# Mutating an antibody Fv against Hexamita inflata NADPH oxidoreductase

The binder covers a surface of the Hexamita inflata NADPH oxidoreductase made mostly of loops, where a hydrophobic patch lies among acidic and basic side chains. All structures and binding outcomes here are computed predictions, not measurements.

Target sequence: MKTIIVLFHPAPDKSHRNALIQSHLQQLHNITYHIISQQPFDPIYEQTLLKQFDRIIFQYPLYNYNIPGIGKLYLDAVLDKKLFRNKWLRIIITTGQPRMFYKTKLIQTVFKSWECVSELCGFVFEDPFVLFGLQKESKIIELKKILKR

Starting Fv: VH: EVQLQESGPSLVKPSQTLSLTCSVTGDSVTNLFMSWIRKFPGNKLEYMGYISISGSTLYHPSLKSRISITRDTSKNQHYLQLSSVTTEDTATYYCANLRLDYWGEGTLVTVSA VL: DIVLTQSPATLSVTPGDSVSLSCRASQSISNSLHWYQQKSHESPRLLIKYASTLESGIPSRFSGSGSGTDFTLSINSVETEDFGMYFCQQTRSELFTFGGGTKLEIK

Modelled complex:
């Protein structure tokens, strides 16, 4: 399954947890990493790129229970109700704090928002993946096994 | 509006290869995952597998040695082949999209000597 | 494989009755469970997606609930057009699986 991971991070070289995820998943031959930082992007180019893939994964650090601002700009410009129908969608979220600092109900609200986006765009929504602060490589290895296909 | 239509033989002899066609209108087969599903006598459904937009395939493990899902972009069709059939392969066969919200009409295939 | 077990196998009712159909998963599938109706001589039709979201064009007498392993399809005031087979299906895994079905029939 040909997969693209779009990583949203304003300073990707300073994100240890997202870099750790990338170091593991980038080893898979079916995975393409695409990093969106503070550089300008062309929405038409991005749409053409994403259309080539069977699965789109959006990866980002959680900022105030939400996506970083650069990610929101990308999604508003690139997502479309017609272009991405019948693709798999997964999200990968990292947090700064350990799991005990996050209310389950509020994390579930983030997932529900993505479920709505998925439905609007015609995706099939996969279970979200979250790497909380202090969680280790074993969680990433589980995800790697799922994405190896 | 995507429309799907199955076609192929209604009767196949044991040990032969079952070959079915799904004709697609309203979109290109290169823009869609295409799934095959079958319904057995007794109303049990089995997801057989798919061919993805990139051409990657997924097959049900019990069928993996006997199944092939392919496509022809010039004819805008995708195909199911199931080899070495037995009477247990008698079913109504459907093609569908990935979300399983668009289905073909289905075609009954009987495997009988 | 994720096994989906539907119960009852057959449910005999009079039009106007309210009914509930059960689907149980062999492992947690979160809310990645969908419900289909198949009437005689028709292809399956999607009713409920992601456990509780009604598909466009489906009458509001249909509703879904549940999460994890236990899911319910409810029909308030069954109509004559509702008789047929009902299947649950999961998308938690790429290898989709269906439940064994519940036949809704007239008493």
């Amino acid at each position: 399954m040909k997969t693209i991971i779009v990583l949203f991070h304003p300073a990707p070289d300073k994100s240890h947890r997202n870099a750790l995820i990338q170091s593991h998943l980038q080893q898979l031959h079916n995975i393409t990493y695409h990093i969106i930082s503070q550089q300008p992007f062309d929405p038409i180019y991005e749409q053409t790129l994403l259309k080539q893939f069977d699965r789109i994964i959006f990866q980002y650090p959680l900022y105030n229970y939400n996506i970083p601002g650069i990610g929101k700009l990308y999604l508003d410009a690139v997502l479309d109700k017609k272009l991405f129908r019948n693709k798999w969608l997964r999200i990968i979220i990292t947090t700064g704090q350990p799991r005990m600092f996050y209310k389950t109900k509020l994390i579930q609200t983030v997932f529900k928002s993505w479920e709505c986006v998925s439905e609007l765009c015609g995706f099939v929504f996969e279970d979200p993946f979250v790497l909380f602060g202090l969680q280790k490589e074993s969680k990433i290895i589980e995800l790697k096994k799922i994405l190896k296909r | 509006e995507v429309q799907l239509q199955e076609s192929g033989p209604s009767l196949v002899k044991p040990s032969q290869t079952l070959s079915l066609t799904c004709s697609v209108t309203g979109d290109s087969v290169t823009n869609l995952f295409m799934s095959w599903i079958r319904k057995f006598p007794g109303n049990k459904l089995e997801y057989m597998g798919y061919i993805s937009i990139s051409g990657s395939t997924l097959y049900h493990p019990s069928l993996k040695s006997r199944i092939s899902i392919t496509r022809d972009t010039s004819k805008n069709q995708h195909y199911l082949q199931l080899s070495s059939v037995t009477t247990e392969d008698t079913a109504t066969y459907y093609c569908a999209n990935l979300r399983l919200d668009y289905w073909g009409e289905g075609t009954l295939v009987t495997v009988s000597a | 494989d994720i096994v989906l077990t539907q119960s009852p196998a057959t449910l005999s009712v009079t039009p106007g009755d309210s009914v509930s159909l059960s689907c149980r998963a062999s492992q947690s599938i979160s809310n990645s469970l969908h419900w289909y109706q198949q009437k005689s001589h028709e292809s399956p039709r999607l009713l409920i997606k992601y456990a509780s979201t009604l598909e466009s064009g489906i009458p509001s007498r249909f509703s879904g609930s549940g999460s994890g392993t236990d899911f319910t399809l409810s029909i308030n005031s069954v109509e004559t057009e509702d008789f047929g087979m009902y299947f649950c299906q999961q998308t938690r895994s790429e290898l989709f699986t269906f439940g064994g079905g519940t036949k809704l029939e007239i008493k």

Numbering runs sequentially along each chain. Binder residues are marked heavy or light, and unmarked residues belong to the target.

## Heavy S54R and L98D

Heavy Ser54 hydrogen-bonds to the target's Asp54 and touches Lys2, while heavy Leu98 lies against Asn86, Lys87, Trp88 and Val124. Versus the starting design, this mutant is predicted to bind far worse. It has no reliable pose. A carboxylate probably suits Trp88 and Val124 poorly, though either mutation could be responsible.

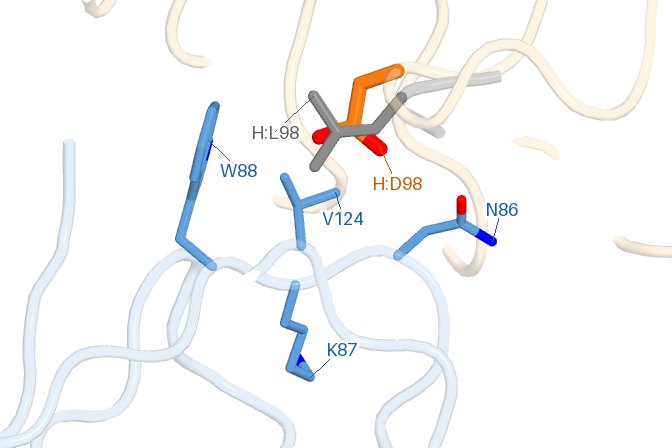
Heavy L98D is laid onto the earlier pose beside Asn86, Lys87, Trp88 and Val124, with the old side chain gray, the new one orange and target residues blue. These views use one predicted model apiece and draw its polar contacts as dashes; a bond that most other predictions lack is treated as absent in the text.

## Heavy S54N and L98A

The same serine at Asp54 and leucine at Trp88 become asparagine and alanine. In their presence, predicted binding appears greatly diminished. The Fv's placement is uncertain, but alanine would cover less of the hydrophobic patch, and asparagine may not reproduce serine's hydrogen bond.

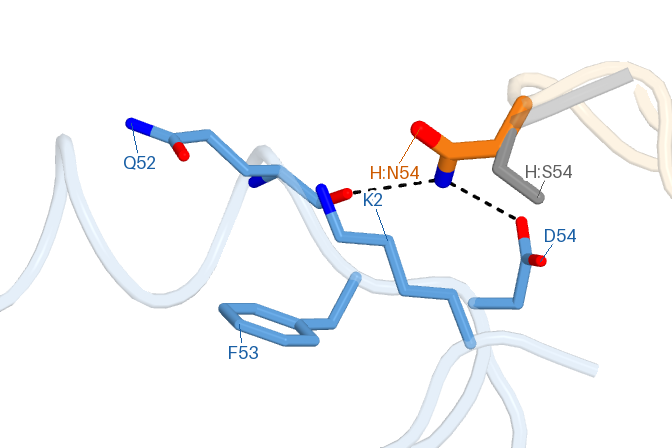
Heavy S54N is shown with Lys2, Gln52, Phe53 and Asp54.

## Heavy L98I and light R92K

Heavy Leu98 sits on the Trp88 patch, and light Arg92 forms a salt bridge with Asp127. Together, the mutations are predicted to stabilize the complex, and both carry forward.

Heavy Ile98 keeps Asn86, Trp88 and Val124 but leaves Lys87, and light Lys92 keeps the salt bridge. Light Ser30 now reaches Asp127, light Tyr50 reaches Glu119 and light Glu94 reaches Arg149, while heavy Asn97 and Arg99 lose contacts with Asn86. These conservative swaps may let the light chain settle more closely.

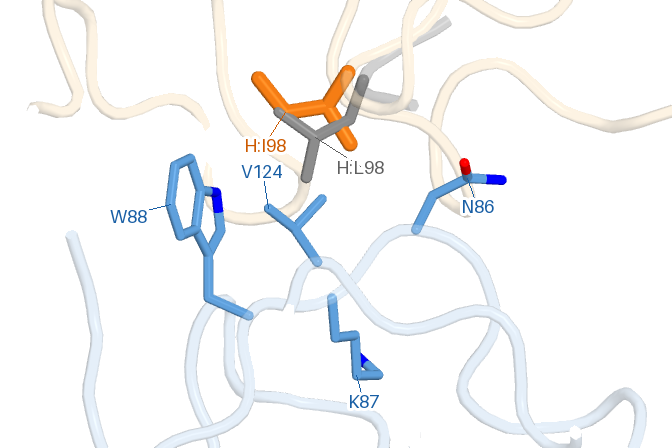
Heavy L98I is shown with Asn86, Lys87, Trp88 and Val124.

## Heavy S54H with light Y50W and E94D

Heavy Ser54 bonds to Asp54. Light Tyr50 rests on Glu115, Glu119 and Phe125, bonding to the Phe125 backbone, and light Glu94 pairs with Arg55 and Arg149. Versus the best design so far, the mutant is predicted to bind much worse. No dependable pose emerges, possibly because two hydrogen-bonding hydroxyls disappear at once.

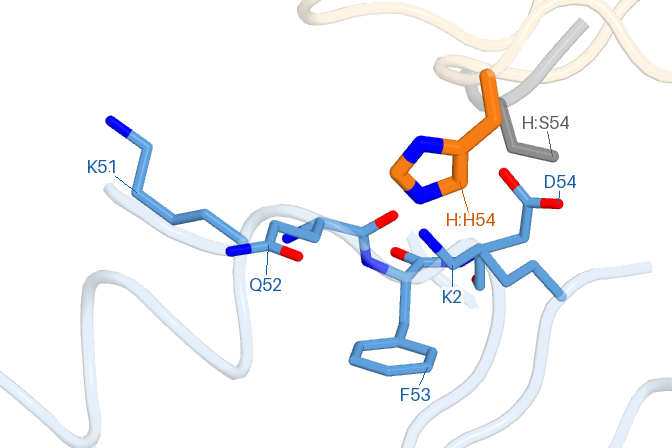
Heavy S54H is laid onto the earlier pose near Lys2, Lys51, Gln52 and Asp54.

## Heavy S52R and I98A with light S30M

Heavy Ser52 and light Ser30 hydrogen-bond to Asp54 and Asp127 respectively, and heavy Ile98 covers Trp88 and Val124. With these mutations, modelled binding appears sharply diminished. The new contacts are unresolved, but the mutant plausibly puts bulk at close polar contacts while removing it from a hydrophobic one.

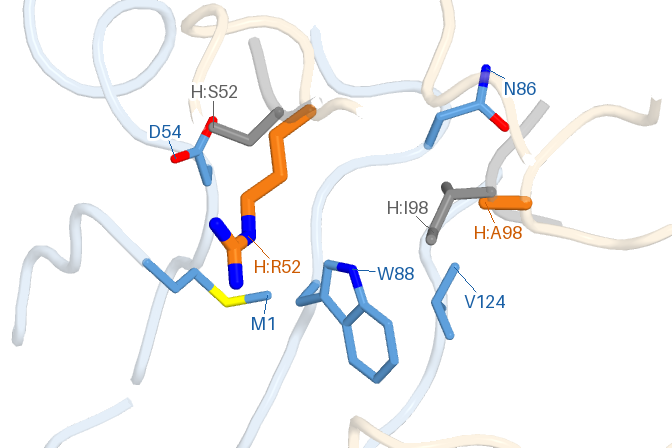
Heavy S52R and I98A appear with Met1, Asp54, Asn86, Trp88 and Val124.

## Heavy F33I and Y50L with light N31F

Heavy Phe33 lies against Met1, Asp54 and Trp88, heavy Tyr50 grazes Met1 and Arg149, and light Asn31 hydrogen-bonds to Glu115. The computed outcome is a strongly destabilized complex. No trustworthy pose remains. Losing the ring at Trp88 or the amide at Glu115 could each contribute.

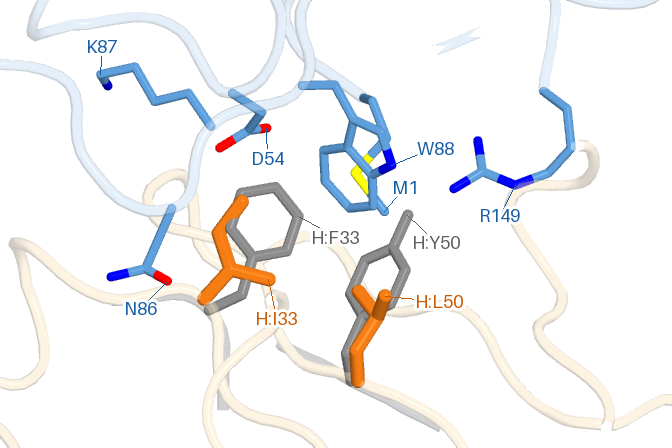
Heavy F33I and Y50L appear with Met1, Asp54, Trp88 and Arg149.

## Heavy I98Y and R99G

Heavy Ile98 contacts the hydrophobic patch. Heavy Arg99 pairs with Glu119, touches Gly122 and bonds to the Phe123 backbone. Versus the best design so far, this pair is predicted to bind far worse. The Fv cannot be placed with confidence. Glycine replaces none of arginine's side-chain interactions, and tyrosine may fit the patch poorly.

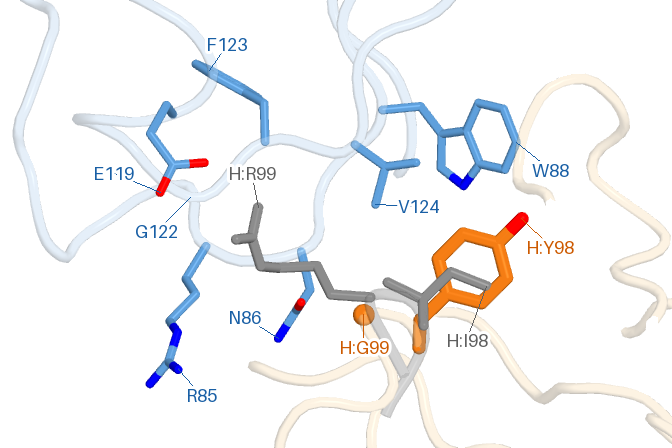
Heavy I98Y and R99G are shown with Asn86, Trp88, Glu119, Phe123 and Val124.

## Heavy I53T with light S32K and E94D

Heavy Ile53 touches Lys87 and bonds through its backbone to Asp54. Light Ser32 only brushes Phe125 and Asp127, and light Glu94 pairs with Arg55 and Arg149. In the presence of these mutations, predicted binding appears enhanced, and all three are kept.

Heavy Thr53 trades the Lys87 contact for another hydrogen bond to Asp54. Light Lys32 reaches Glu126 and forms a salt bridge with Asp127. Light Asp94 loses Arg55 but retains Arg149, Met1 and Trp88. Better pairing with the target's acids is a likely reason, although no mutation is isolated.

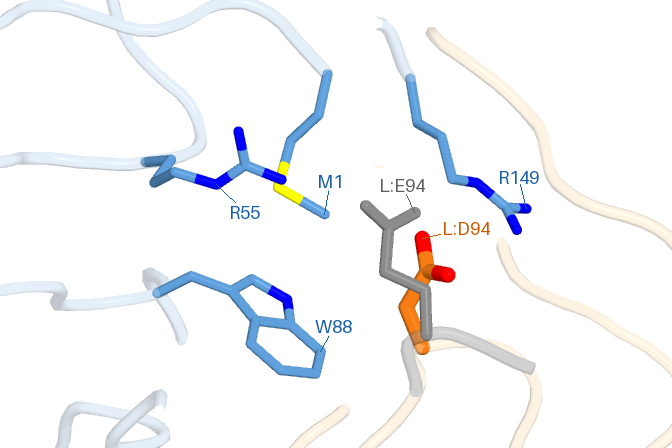
Light E94D is shown with Met1, Arg55, Trp88 and Arg149.

## Heavy I98Y and D101E with light Y50L

Heavy Ile98 meets Asn86, Trp88 and Val124, heavy Asp101 skims Arg85, and light Tyr50 bonds to the Phe125 backbone. The combination is predicted to destabilize the complex severely. Its pose is unresolved. Leucine cannot supply the light chain's lost hydrogen bond, and tyrosine at heavy 98 is again suspect.

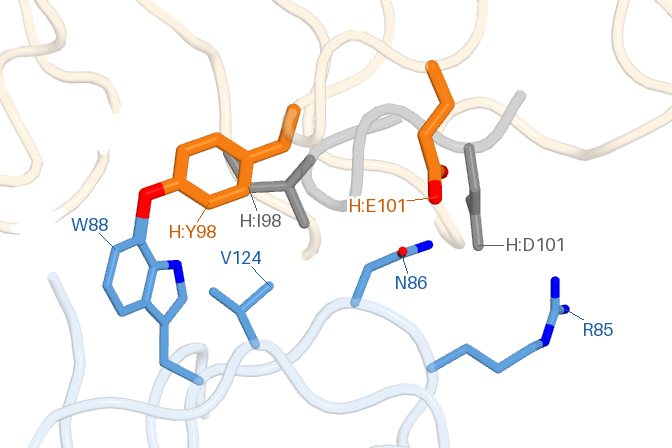
Heavy I98Y and D101E appear with Arg85, Asn86, Trp88 and Val124.

## Heavy M34V and N97F

Heavy Met34 has no persistent target contact, and heavy Asn97 hydrogen-bonds to Asn86. Versus the best design so far, the mutant is predicted to bind better, and both mutations carry forward.

Heavy Phe97 now lies against Asn86, which gains hydrogen bonds from heavy Asn31 and the heavy Arg99 backbone. Heavy Thr53 loses its side-chain bond to Asp54. The ring may help arrange the loops around Asn86, while heavy Val34, still off the interface, could act indirectly.

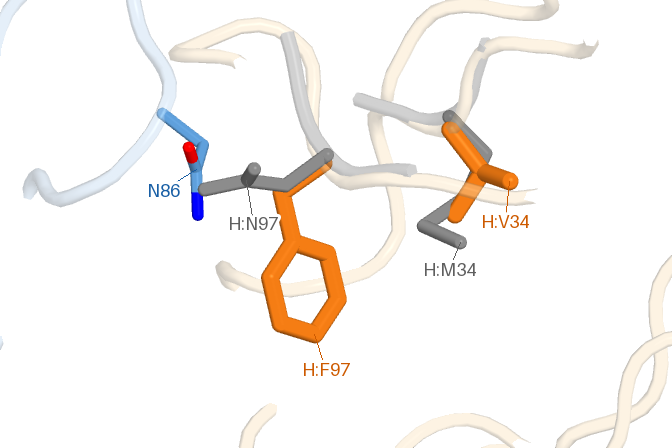
Heavy N97F and M34V are shown with Asn86.

## Light N31Y and K92R

Light Asn31 hydrogen-bonds to Glu115, and light Lys92 pairs with Asp127. With both replaced, computed binding appears greatly diminished. Light Tyr31 touches Glu115 and Phe125 without the hydrogen bond. Light Arg92 keeps the salt bridge, but light Ser30 loses its bond to Asp127. Added packing apparently fails to repay the lost polar contacts.

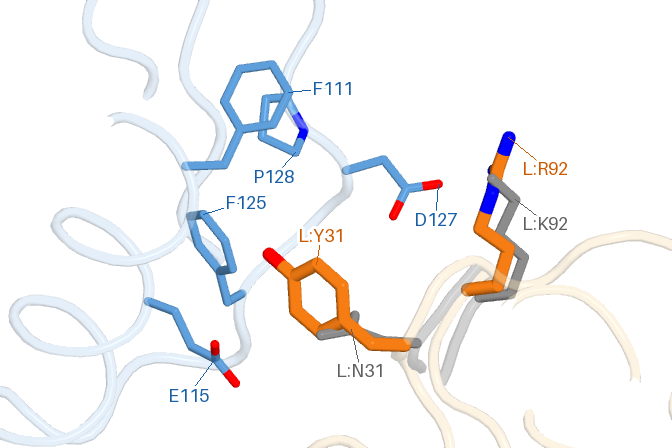
Light N31Y and K92R appear with Phe111, Glu115, Phe125 and Asp127.

## Heavy F33Y and I98F with light F96L

Heavy Phe33, heavy Ile98 and light Phe96 all press against Trp88. Replacing them is predicted to destabilize the complex. Heavy Tyr33 retains only Asn86, and light Leu96 makes no lasting contact. Heavy Phe98 does cover Asn86, Trp88 and Val124, and light Thr91 reaches Trp88, but these contacts probably cannot make up for the two rings withdrawn from it.

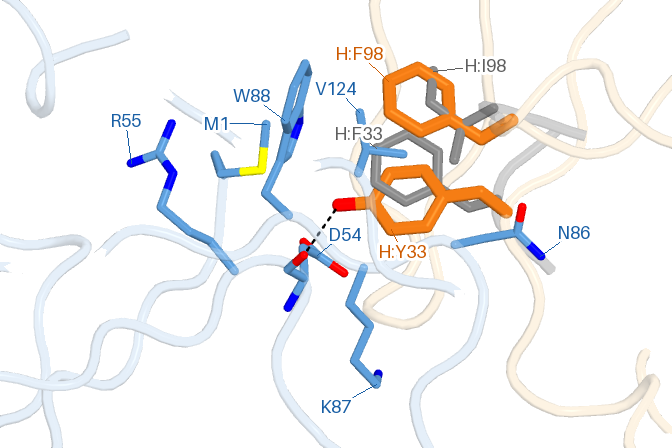
Heavy F33Y and I98F appear with Met1, Asp54, Asn86, Trp88 and Val124.

## Heavy S52R and D101T

Heavy Ser52 hydrogen-bonds to Asp54, and heavy Asp101 scarcely reaches Arg85. Versus the best design so far, the mutant is expected to bind far worse. Heavy Arg52 touches Met1 and Asp54 with neither a hydrogen bond nor a salt bridge, and heavy Thr101 is off the target. Heavy Phe33 loses Met1 as heavy Ser28 and Leu32 gain Arg85, suggesting that arginine displaces the neighboring loop.

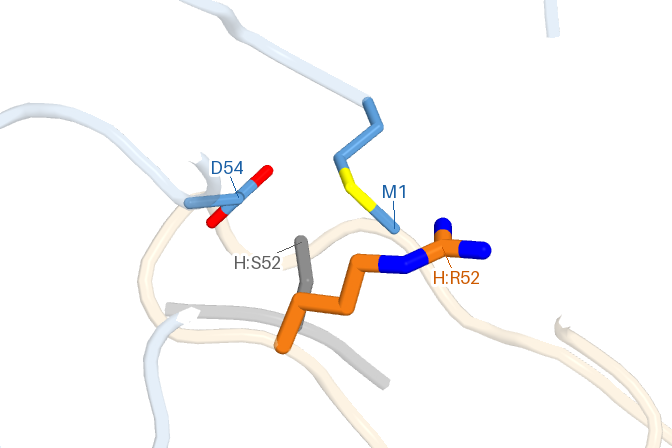
Heavy S52R is shown with Met1 and Asp54.

## Heavy T53K with light K49G and K92N

Heavy Thr53 bonds through its backbone to Asp54, while light Lys49 and Lys92 form salt bridges with Glu119 and Asp127 respectively. With these mutations, predicted binding appears sharply diminished. There is no reliable pose to inspect, but removing two positive partners of target acids is a plausible cause.

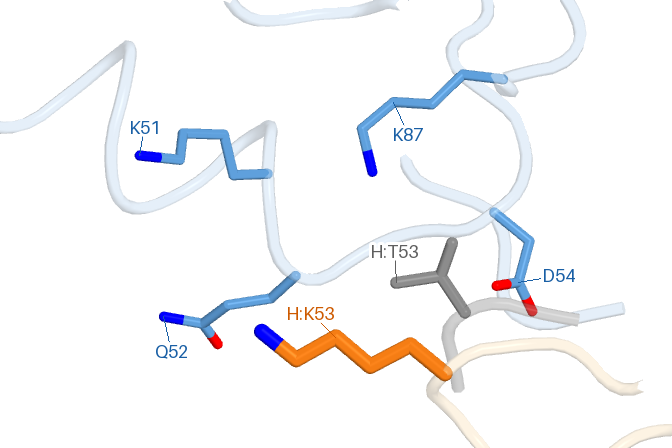
Heavy T53K is shown with Lys51, Gln52, Asp54 and Lys87.

## Heavy T53H and S54F

Heavy Thr53 and Ser54 both hold Asp54 through their backbones, and the serine adds its hydroxyl. The modelled outcome is a less stable complex. Both backbone bonds survive, heavy His53 bonds to the Asn86 backbone, and heavy Phe54 spreads over Lys2 and Lys51 through Asp54. Light Asp94 loses Met1. The missing hydroxyl may matter more than the wider contact.

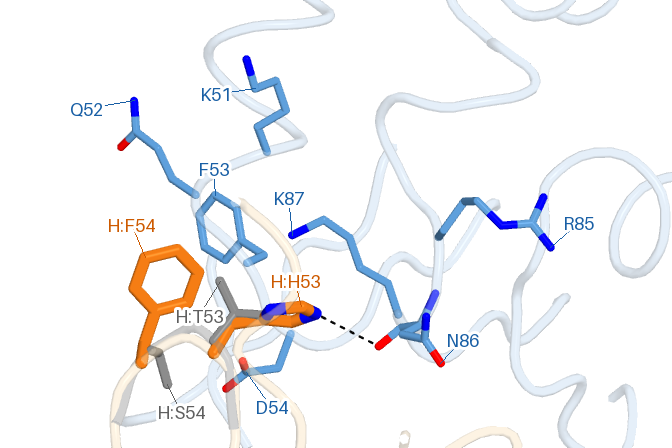
Heavy S54F and T53H appear with Lys51, Gln52, Phe53, Asp54 and Asn86.

## Heavy T53R with light N31Y and Y50S

Heavy Thr53 contacts Asp54, light Asn31 bonds to Glu115, and light Tyr50 spans Glu115, Glu119 and Phe125. Versus the best design so far, this mutant is predicted to bind much worse. Its placement is uncertain. The light chain probably loses its hold around Glu115, and the new arginine may be repelled by nearby target lysines.

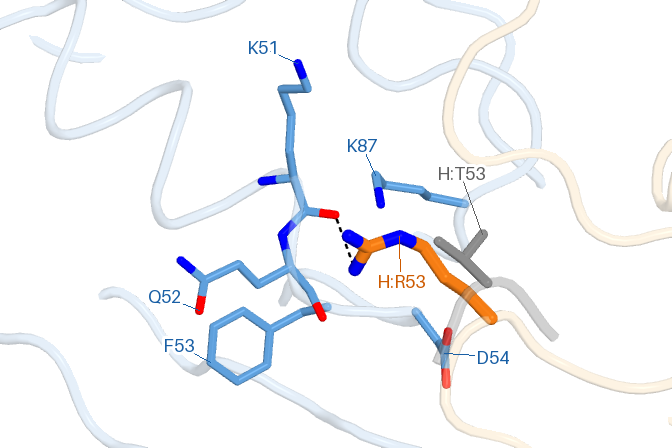
Heavy T53R is shown with Lys51, Gln52, Asp54 and Lys87.

## Heavy S54R and light S30P

Heavy Ser54 and light Ser30 hydrogen-bond to Asp54 and Asp127 respectively. Their replacement is predicted to destabilize the complex greatly. Heavy Arg54 bonds to the Gln52 backbone but lacks the side-chain bond to Asp54 and brings positive charge near Lys2. Light Pro30 only grazes Asp127, light Lys32 loses its salt bridge, and heavy Asn31 and Arg99 lose bonds to Asn86. Both mutations likely contribute.

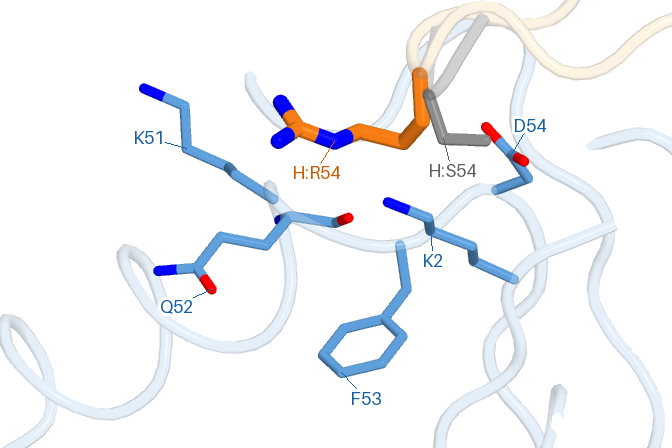
Heavy S54R is shown with Lys2, Lys51, Gln52 and Asp54.

## The design with heavy M34V, I53T, N97F and L98I and light S32K, R92K and E94D

This is the best design overall. It has a confidently modelled interface and is predicted to bind far better than the start.

Final Fv: VH: EVQLQESGPSLVKPSQTLSLTCSVTGDSVTNLFVSWIRKFPGNKLEYMGYISTSGSTLYHPSLKSRISITRDTSKNQHYLQLSSVTTEDTATYYCAFIRLDYWGEGTLVTVSA VL: DIVLTQSPATLSVTPGDSVSLSCRASQSISNKLHWYQQKSHESPRLLIKYASTLESGIPSRFSGSGSGTDFTLSINSVETEDFGMYFCQQTKSDLFTFGGGTKLEIK

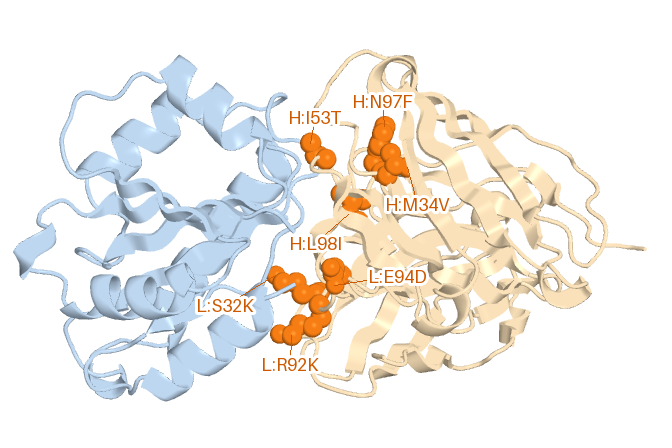
The whole final complex shows the target in pale blue, the binder in pale orange and the side chains that differ from the start as orange spheres.

## What this target wants from a binder

Every mutant combines mutations, so preferences at single positions are inferences. Around Trp88 and Asn86, the predictions favor hydrophobic cover: phenylalanine at heavy 33, heavy 97 and light 96, with isoleucine at heavy 98. At Asp54 they favor small hydrogen-bond donors, with serines at heavy 52 and 54 flanking a threonine.

Along the acidic side, they favor positive charge, with heavy Arg99 and light Lys49 at Glu119 and lysines at light 32 and 92 facing Asp127. Light Ser30, Asn31 and Tyr50 add hydrogen bonds to the target's Asp127, Glu115 and Phe125 backbone respectively.

The predictions disfavor enlarging the serines at Asp54, placing tiny, acidic or aromatic residues at heavy 98, putting a ring at light 31, and stripping Glu119 or Asp127 of positive partners. They also argue against adding arginine or lysine at heavy 52 to 54, where the target's aspartate has lysines for neighbors.